The target is an excisionase family DNA binding domain-containing protein from Thermus.

Target sequence: MPGELLTTEEVAKRLKISVFFVRRKIREGALPAIKLGKEWRVREEDLDLFLARFSKSPLADTAKESQ

Starting nanobody, numbered sequentially along the chain: QVQLQESGGGLVQAGGSLRLSCAASGSDAGFFRAGWYRQAPGKEREFVAGIYLDGDTYYADSVKGRFTISRDNAKNTVYLQMNSLKPEDTAVYYCAVDDGSSDDTRVGRRSAYNYWGQGTQVTVSS

A model of the two together, with the target as the first chain:
């Protein structure tokens, strides 16, 4: 579904992480963002997709793993 | 960019408890997932516990019910609460974090983590 645009401050607050860390992920190209003037905006659906990488997957993350 | 410092290790009697901490620091430090590993002398390093960004956890069978991994994102810190300690828990404990640079989605895999601490010794006497 279409989502709203979040500021980097809103992303940081939602995830309880540093805005500097959020900005680093945008700068690296890992978190998709849209530049609106001098400010970054993050689509909610892009954030959800990015964060899915770091959530427990029923298929991938329940398997026992060698070290 | 991310530096990890473990603390809280030490000597404890069997049946006792310890709480390990791992603080991530750096100018734009942060992590999405974290884990604890341990290595006893003469043994391979083994996975202990992992935690996802949303707080979901995964544990090695040998520590389930005794160890609890947790995180405090405001402090960029990961914890390992170790209860009912046994002599076989004696090892150097390493924390590891994923700052989003890894392609591996599984917290039990070493390749999921791109920063590792120097380790803290835990010794459990009988």
């Amino acid at each position: 579904m279409p989502g709203e645009l979040l500021t980097t401050e809103e992303v940081a607050k939602r995830l309880k992480i540093s805005v500097f860390f959020v900005r680093r992920k945008i700068r690296e190209g890992a978190l998709p963002a849209i530049k609106l003037g001098k400010e970054w905006r993050v689509r909610e659906e892009d954030l959800d997709l990015f964060l899915a990488r770091f959530s427990k997957s029923p298929l991938a993350d329940t398997a026992k793993e060698s070290q | 960019q991310v530096q990890l410092q473990e603390s809280g290790g030490g000597l404890v009697q069997a049946g006792g408890s310890l709480r390990l901490s791992c603080a991530a620091s750096g100018s734009d430090a942060g992590f999405f997932r974290a884990g604890w590993y341990r290595q006893a002398p003469g043994k391979e390093r083994e996975f202990v516990a992992g935690i996802y960004l949303d707080g979901d956890t995964y544990y090695a069978d040998s520590v389930k019910g005794r160890f609890t991994i947790s995180r405090d994102n405001a402090k960029n810190t990961v914890y390992l609460q170790m209860n009912s300690l046994k002599p076989e828990d004696t090892a150097v404990y390493y924390c590891a974090v994923d700052d989003g640079s890894s392609d591996d989605t599984r917290v039990g895999r070493r390749s999921a983590y791109n920063y590792w601490g120097q380790g803290t010794q835990v010794t459990v006497s009988s």

All structures and binding effects described here are computed, and only experiment could confirm them.

L53F/D56K/Y58N in the binder's CDR2 is expected to raise affinity for the target greatly. The binder's L53 lies against target L51, whereas F53 also reaches target L15, I17 and F54, keeping the backbone hydrogen bond to F54. The larger ring plausibly covers this hydrophobic patch better. Binder position 56 touches target K56 both before and after, and N58 hydrogen bonds to that lysine, where Y58 only grazed target D61, T62 and A63. The three swaps share the credit, and the variant becomes the reference against which the next is judged.

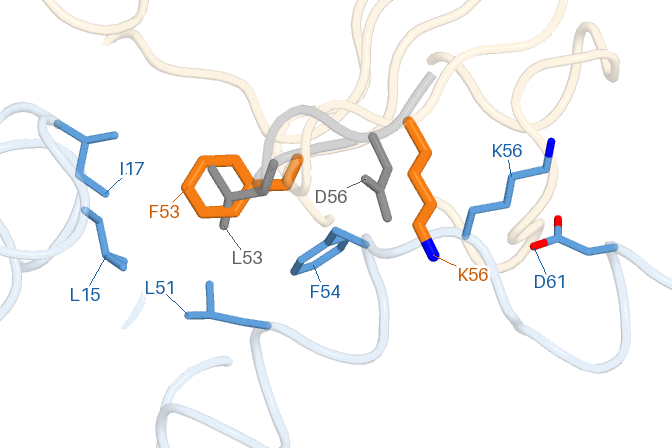
L53F and D56K near target L15, I17, L51, F54, K56 and D61, with old side chains in gray, new ones in orange and target residues in blue. Only one of the repeated predictions is pictured each time, with dashes for its possible hydrogen bonds; the description keeps to bonds found in a majority of the models.

Once R33L is introduced into CDR1, the nanobody becomes a tighter binder in the prediction. Both side chains rest against target F54, but leucine offers the ring a nonpolar partner and removes a positive charge facing a basic surface, either of which may help. The binder's T105 also gains contact with target F54 and a hydrogen bond to the backbone of target R53. This variant is the new reference.

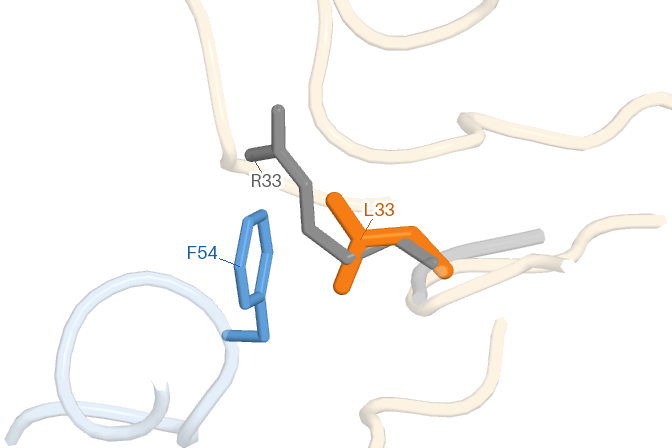
R33L beside target F54.

Upon F31I/D54N/G100Y, the complex is predicted to form far less readily. In the reference, binder F31 brushes target F21, D54 meets target S55, and G100 lies at the edge of target K25, R53 and F54. The variant cannot be placed reliably on the target. A tyrosine may crowd the space beside G100, but with one swap in each CDR the cause is uncertain, and the reference stands.

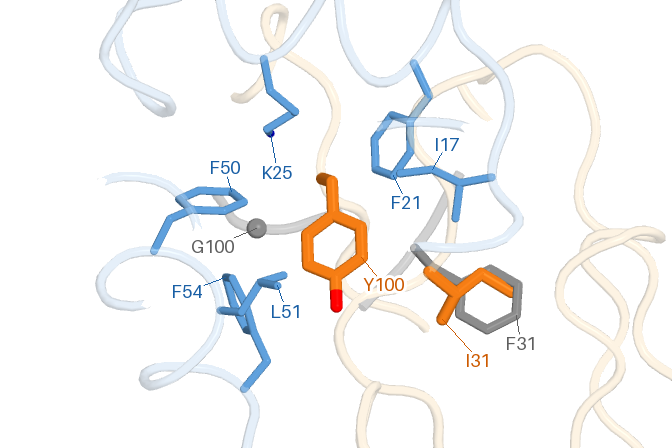
G100Y and F31I laid onto the reference pose, near target I17, F21, K25, F50, L51 and F54.

G30Y in the binder is expected to lower affinity sharply. This CDR1 glycine makes only slight contact with target F21 and R24, and with tyrosine no dependable complex emerges. The loop may need glycine's small size or its backbone freedom.

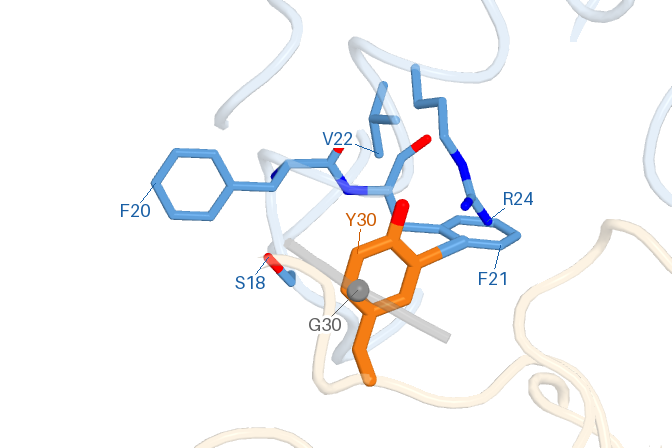
G30Y near target S18, F20, F21, V22 and R24.

With T105N in CDR3, the nanobody is predicted to bind about as tightly as before. Threonine touches target R53 and F54 and hydrogen bonds to the R53 backbone, while asparagine keeps only the contact with R53. The lost interactions therefore seem to contribute little. The reference retains T105.

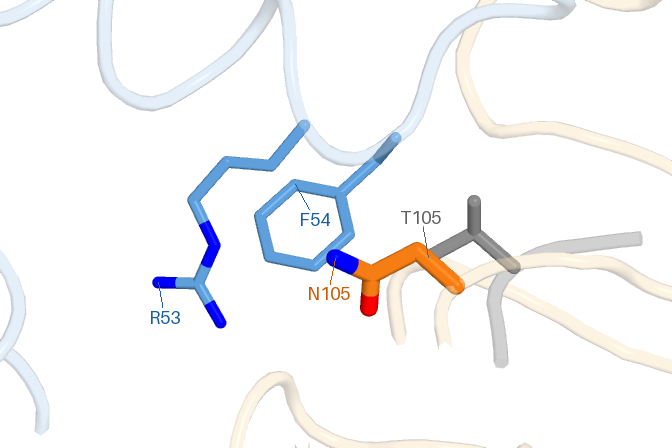
T105N beside target R53 and F54.

Upon Y52W, the modelled complex forms much less readily. The binder's Y52, in CDR2, lies along target F54, S55 and K56, where a helix gives way to a loop. Tryptophan leaves the binding mode unresolved, suggesting that its broader ring fits this site poorly.

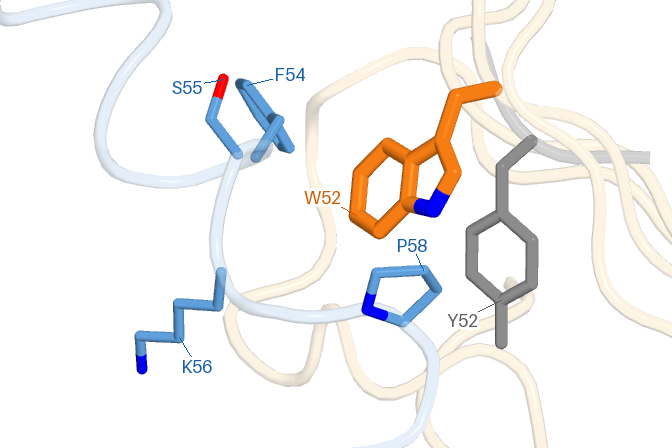
Y52W near target F54, S55, K56 and P58.

L33M/N58L/D98R in the binder is expected to cost a great deal of affinity. The binder shifts, with M33 reaching beyond target F54 to S57 and L59, and L58 giving up the hydrogen bond to target K56. In CDR3, D98 only skirted target F54; R98 leans on it and hydrogen bonds to target S57, but sits near the like charge of target R53.

Binder F32 gains target L51, yet F53 loses target I17, and the hydrogen bonds from binder Q1 to target R24 and from binder T57 to target K56 disappear. Repulsion and lost anchoring could both contribute.

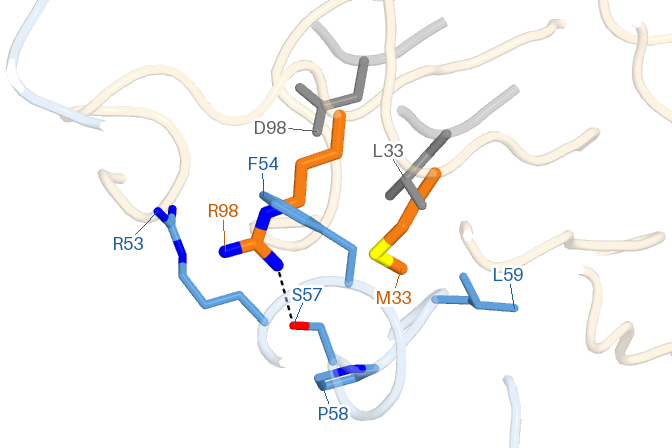
L33M and D98R near target R53, F54, S57, P58 and L59.

Once A29Y is introduced, the nanobody becomes a far weaker binder by prediction. This CDR1 alanine just reaches target S18 and F21, and the tyrosine variant finds no convincing position. As at neighbouring position 30, light contact does not seem to mean room for a ring.

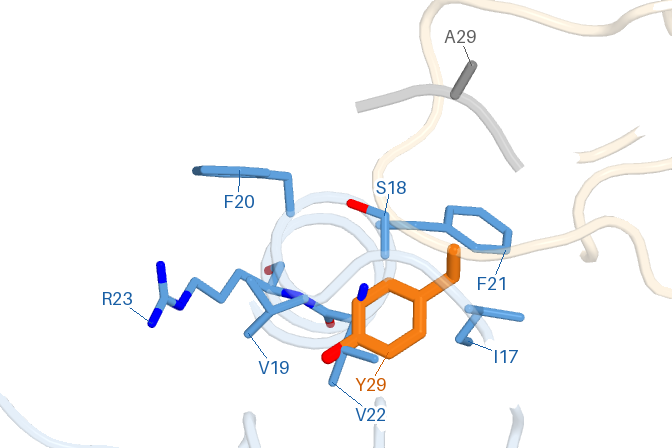
A29Y laid onto the reference pose, near the target stretch from I17 to R23.

Upon F32L/K56D/D98N, the complex is computed to form far less readily. The binder's F32 sits among target F21, K25, F50 and F54, and leucine keeps the three aromatic partners but loses K25. Binder D56 only grazes target K56, despite their opposite charges, while N98 moves closer against target F54.

Binder S101 gains a hydrogen bond to target K25, but binder Q1, F53 and D99 lose their links to target R24, I17 and F21, respectively. A poorer fit in the aromatic cluster is one possible cause, though no swap is isolated.

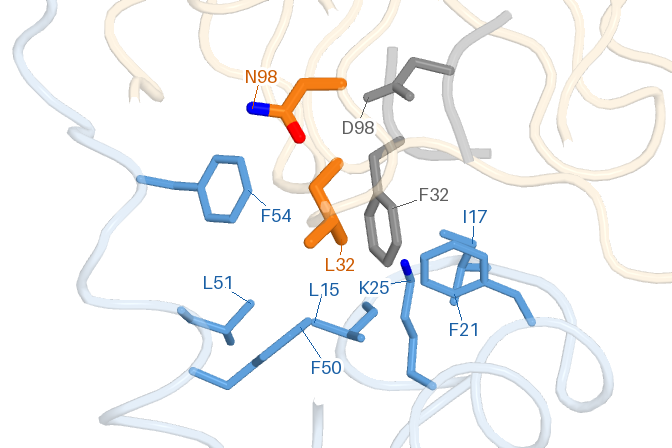
F32L and D98N near target L15, I17, F21, K25, F50, L51 and F54.

Y52R in the binder is expected to reduce affinity steeply, and it yields no trustworthy arrangement of the two proteins. The ring that lay along target F54, S55 and K56 is replaced by a flexible, positive side chain, probably a poor match in both shape and charge.

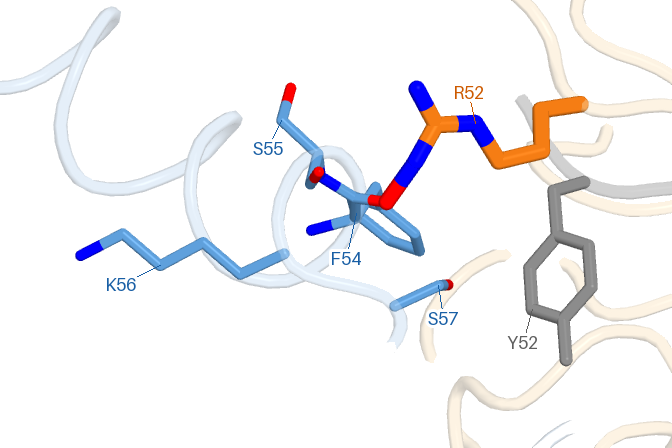
Y52R near target F54, S55, K56 and S57.

With G30K/Y52F/G100S, the nanobody is predicted to become a much weaker binder, with no well-defined place on the target. Two binder glycines acquire side chains, and K30 brings positive charge to a position near target R24. Position 52 keeps its ring but loses the hydroxyl. Whether that hydroxyl matters cannot be separated from the glycine swaps.

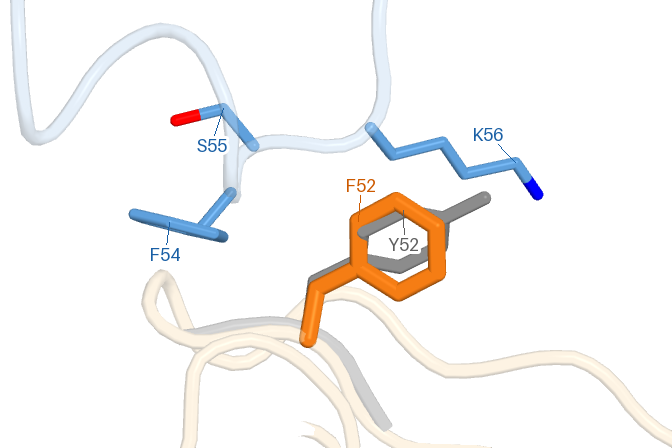
Y52F laid onto the reference pose, beside target F54, S55 and K56.

Upon F31M, the predicted complex forms much less readily. Methionine, like phenylalanine, makes only glancing contact with target F21, and the one loss is between the binder's framework residue N73 and target K16. The contacts do not explain so large an effect; F31 may help to shape CDR1.

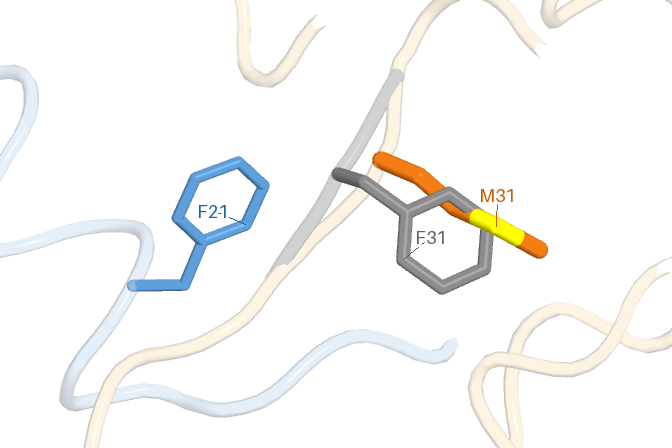
F31M beside target F21.

L33R/F53L/D98N in the binder is expected to lower affinity drastically, and the variant has no credible docked structure. Two swaps restore starting residues, putting arginine back at the position facing target F54 and removing the ring that spans target L15, I17, L51 and F54. This agrees with the earlier gains, although D98N may contribute too.

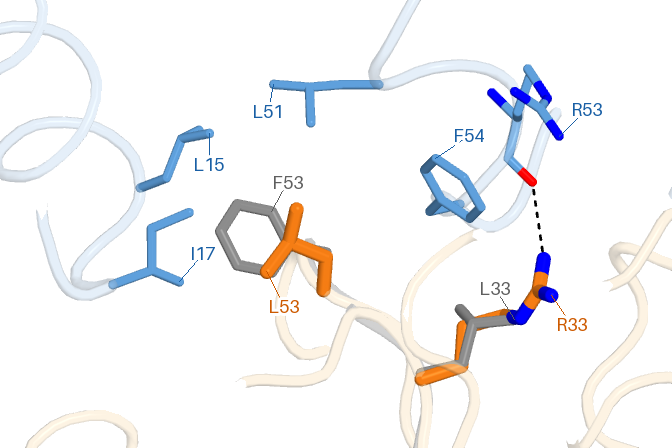
F53L and L33R near target L15, I17, L51, R53 and F54.

Once Y52L is introduced, the modelled binder becomes far weaker. Leucine only skims target F54 through S57, and the binder shifts. Its F32 gains target L51, but its K56 and T57 both let go of target K56. With tryptophan and arginine also disfavored, the site appears to need tyrosine's particular shape more than bulk or hydrophobicity alone.

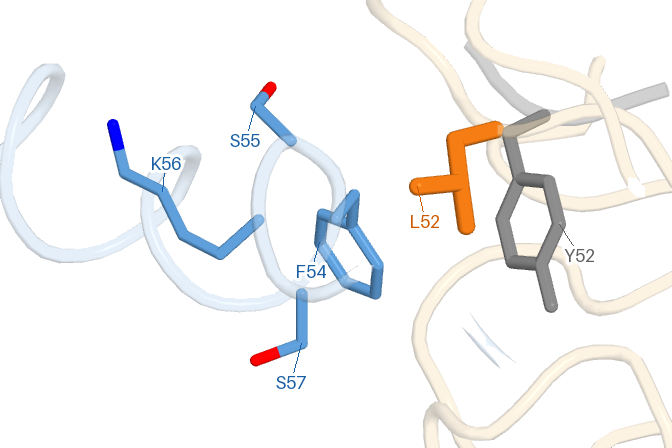
Y52L near target F54, S55, K56 and S57.

Upon F31G/F53D/D99N, the complex is expected to form far less readily, and its geometry is left uncertain. The binder loses the F31 ring, and D53 places a charge where phenylalanine covered the hydrophobic patch. In the reference, binder D99 touches target F21, hydrogen bonds to target K25 and forms a salt bridge with target R24, which neutral asparagine cannot do. Any of these changes could be costly.

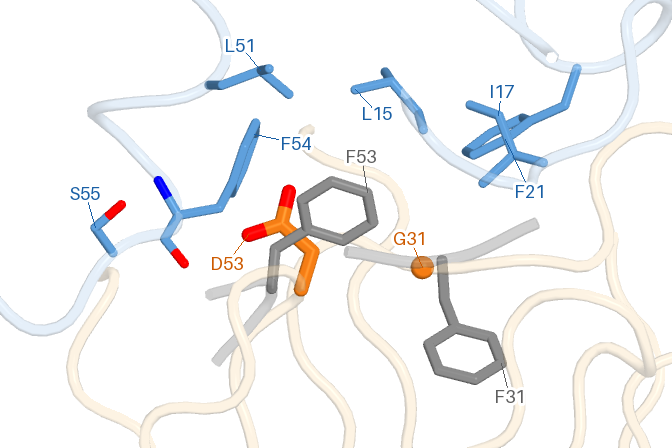
F53D and F31G laid onto the reference pose, near target L15, I17, F21, L51, F54 and S55.

D28N/F31L/D54V in the binder is predicted to weaken binding greatly, leaving no reliable model of the complex. Binder D28 in CDR1 lies against target F20 and R24 and forms salt bridges with target R24 and R27, so losing its charge is a plausible cause. However, F31 is also replaced, and valine removes the binder's polar side chain beside target S55.

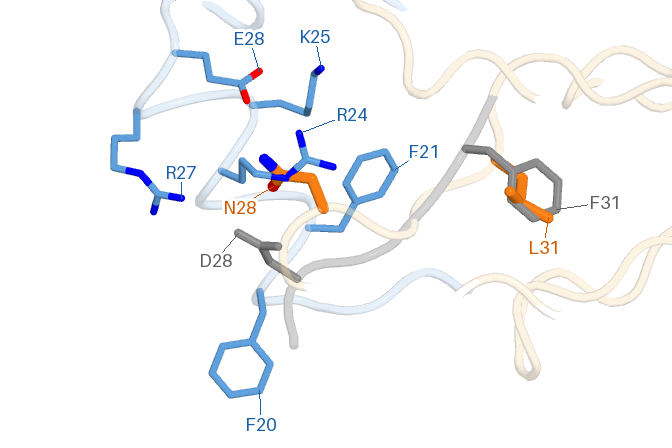
D28N and F31L laid onto the reference pose, near target F20, F21, R24, K25, R27 and E28.

Once F31V/D54Q/T105A is introduced, the nanobody is expected to be a far weaker binder, and it does not settle into a clear position. Alanine lacks the hydroxyl that threonine offers near target R53, but T105N suggested that this binder position has some tolerance. Suspicion falls more on the swaps at binder F31, near target F21, and binder D54, beside target S55.

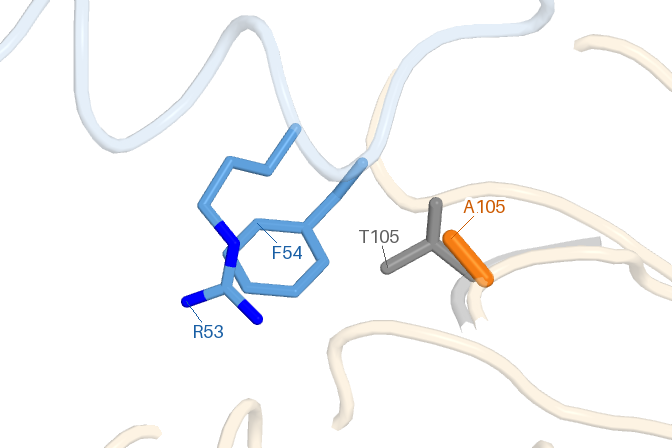
T105A laid onto the reference pose, beside target R53 and F54.

Upon G30D, the complex is predicted to form much less readily. The binder's new aspartate touches target I17 and F21 and hydrogen bonds to target S18, including its backbone. Binder D28 gains contact with target F21 but loses its packing and backbone hydrogen bond with target R24, and binder Q1 loses its bond to R24 as well. As with tyrosine, a side chain here seems to disturb the seating of CDR1, and the added contacts do not compensate.

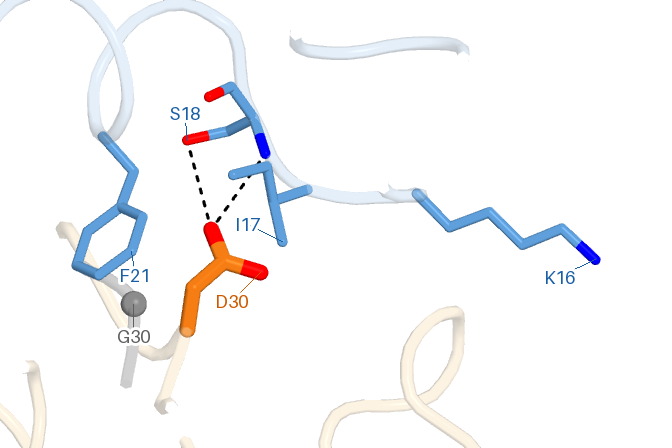
G30D near target K16, I17, S18 and F21.

F53R in the binder is expected to lower affinity severely, and no persuasive binding mode remains. Phenylalanine contacts target L15, I17, L51 and F54, all nonpolar and poorly suited to burying a charge. This lone swap supports the view that binder position 53 needs a hydrophobic side chain.

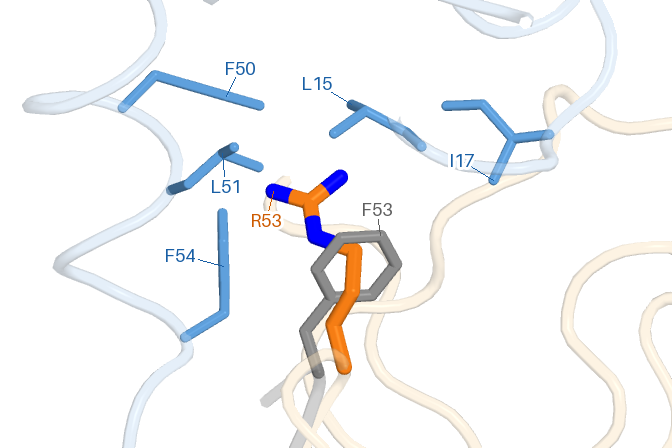
F53R laid onto the reference pose, near target L15, I17, F50, L51 and F54.

The best design is thus the reference carrying R33L/L53F/D56K/Y58N. It is predicted to bind far better than the starting nanobody, although its modelled interface is only moderately certain.

Final sequence: QVQLQESGGGLVQAGGSLRLSCAASGSDAGFFLAGWYRQAPGKEREFVAGIYFDGKTNYADSVKGRFTISRDNAKNTVYLQMNSLKPEDTAVYYCAVDDGSSDDTRVGRRSAYNYWGQGTQVTVSS

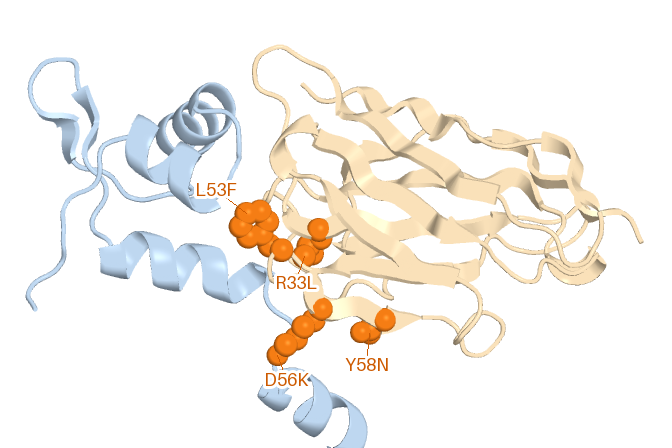
The final complex, with the target in pale blue, the binder in pale orange and the side chains that differ from the start as orange spheres.

The predictions favor a binder that covers the target's nonpolar surface around F54 with well-fitted hydrophobic side chains. Binder F53 spans target L15, I17, L51 and F54, binder F32 joins target F21, F50 and F54, and leucine suits binder position 33 better than arginine. Binder position 52 prefers tyrosine to tryptophan, arginine or leucine.

Around this core, the favored design meets target R24 and R27 with binder D28, and R24 again with binder D99. It holds target K56 through hydrogen bonds from binder T57 and N58. The evidence for these polar residues is less direct, since it comes from contacts and combined swaps. Binder position 105 accepts either threonine or asparagine.

The predictions argue against placing charge on the hydrophobic patch, enlarging binder A29 or G30, and replacing binder F31, even though these three residues make little contact. Added positive charge near target R24 or R53 is also suspect, and new contacts appear to be a poor trade when they loosen the binder's hold on target R24 or K56.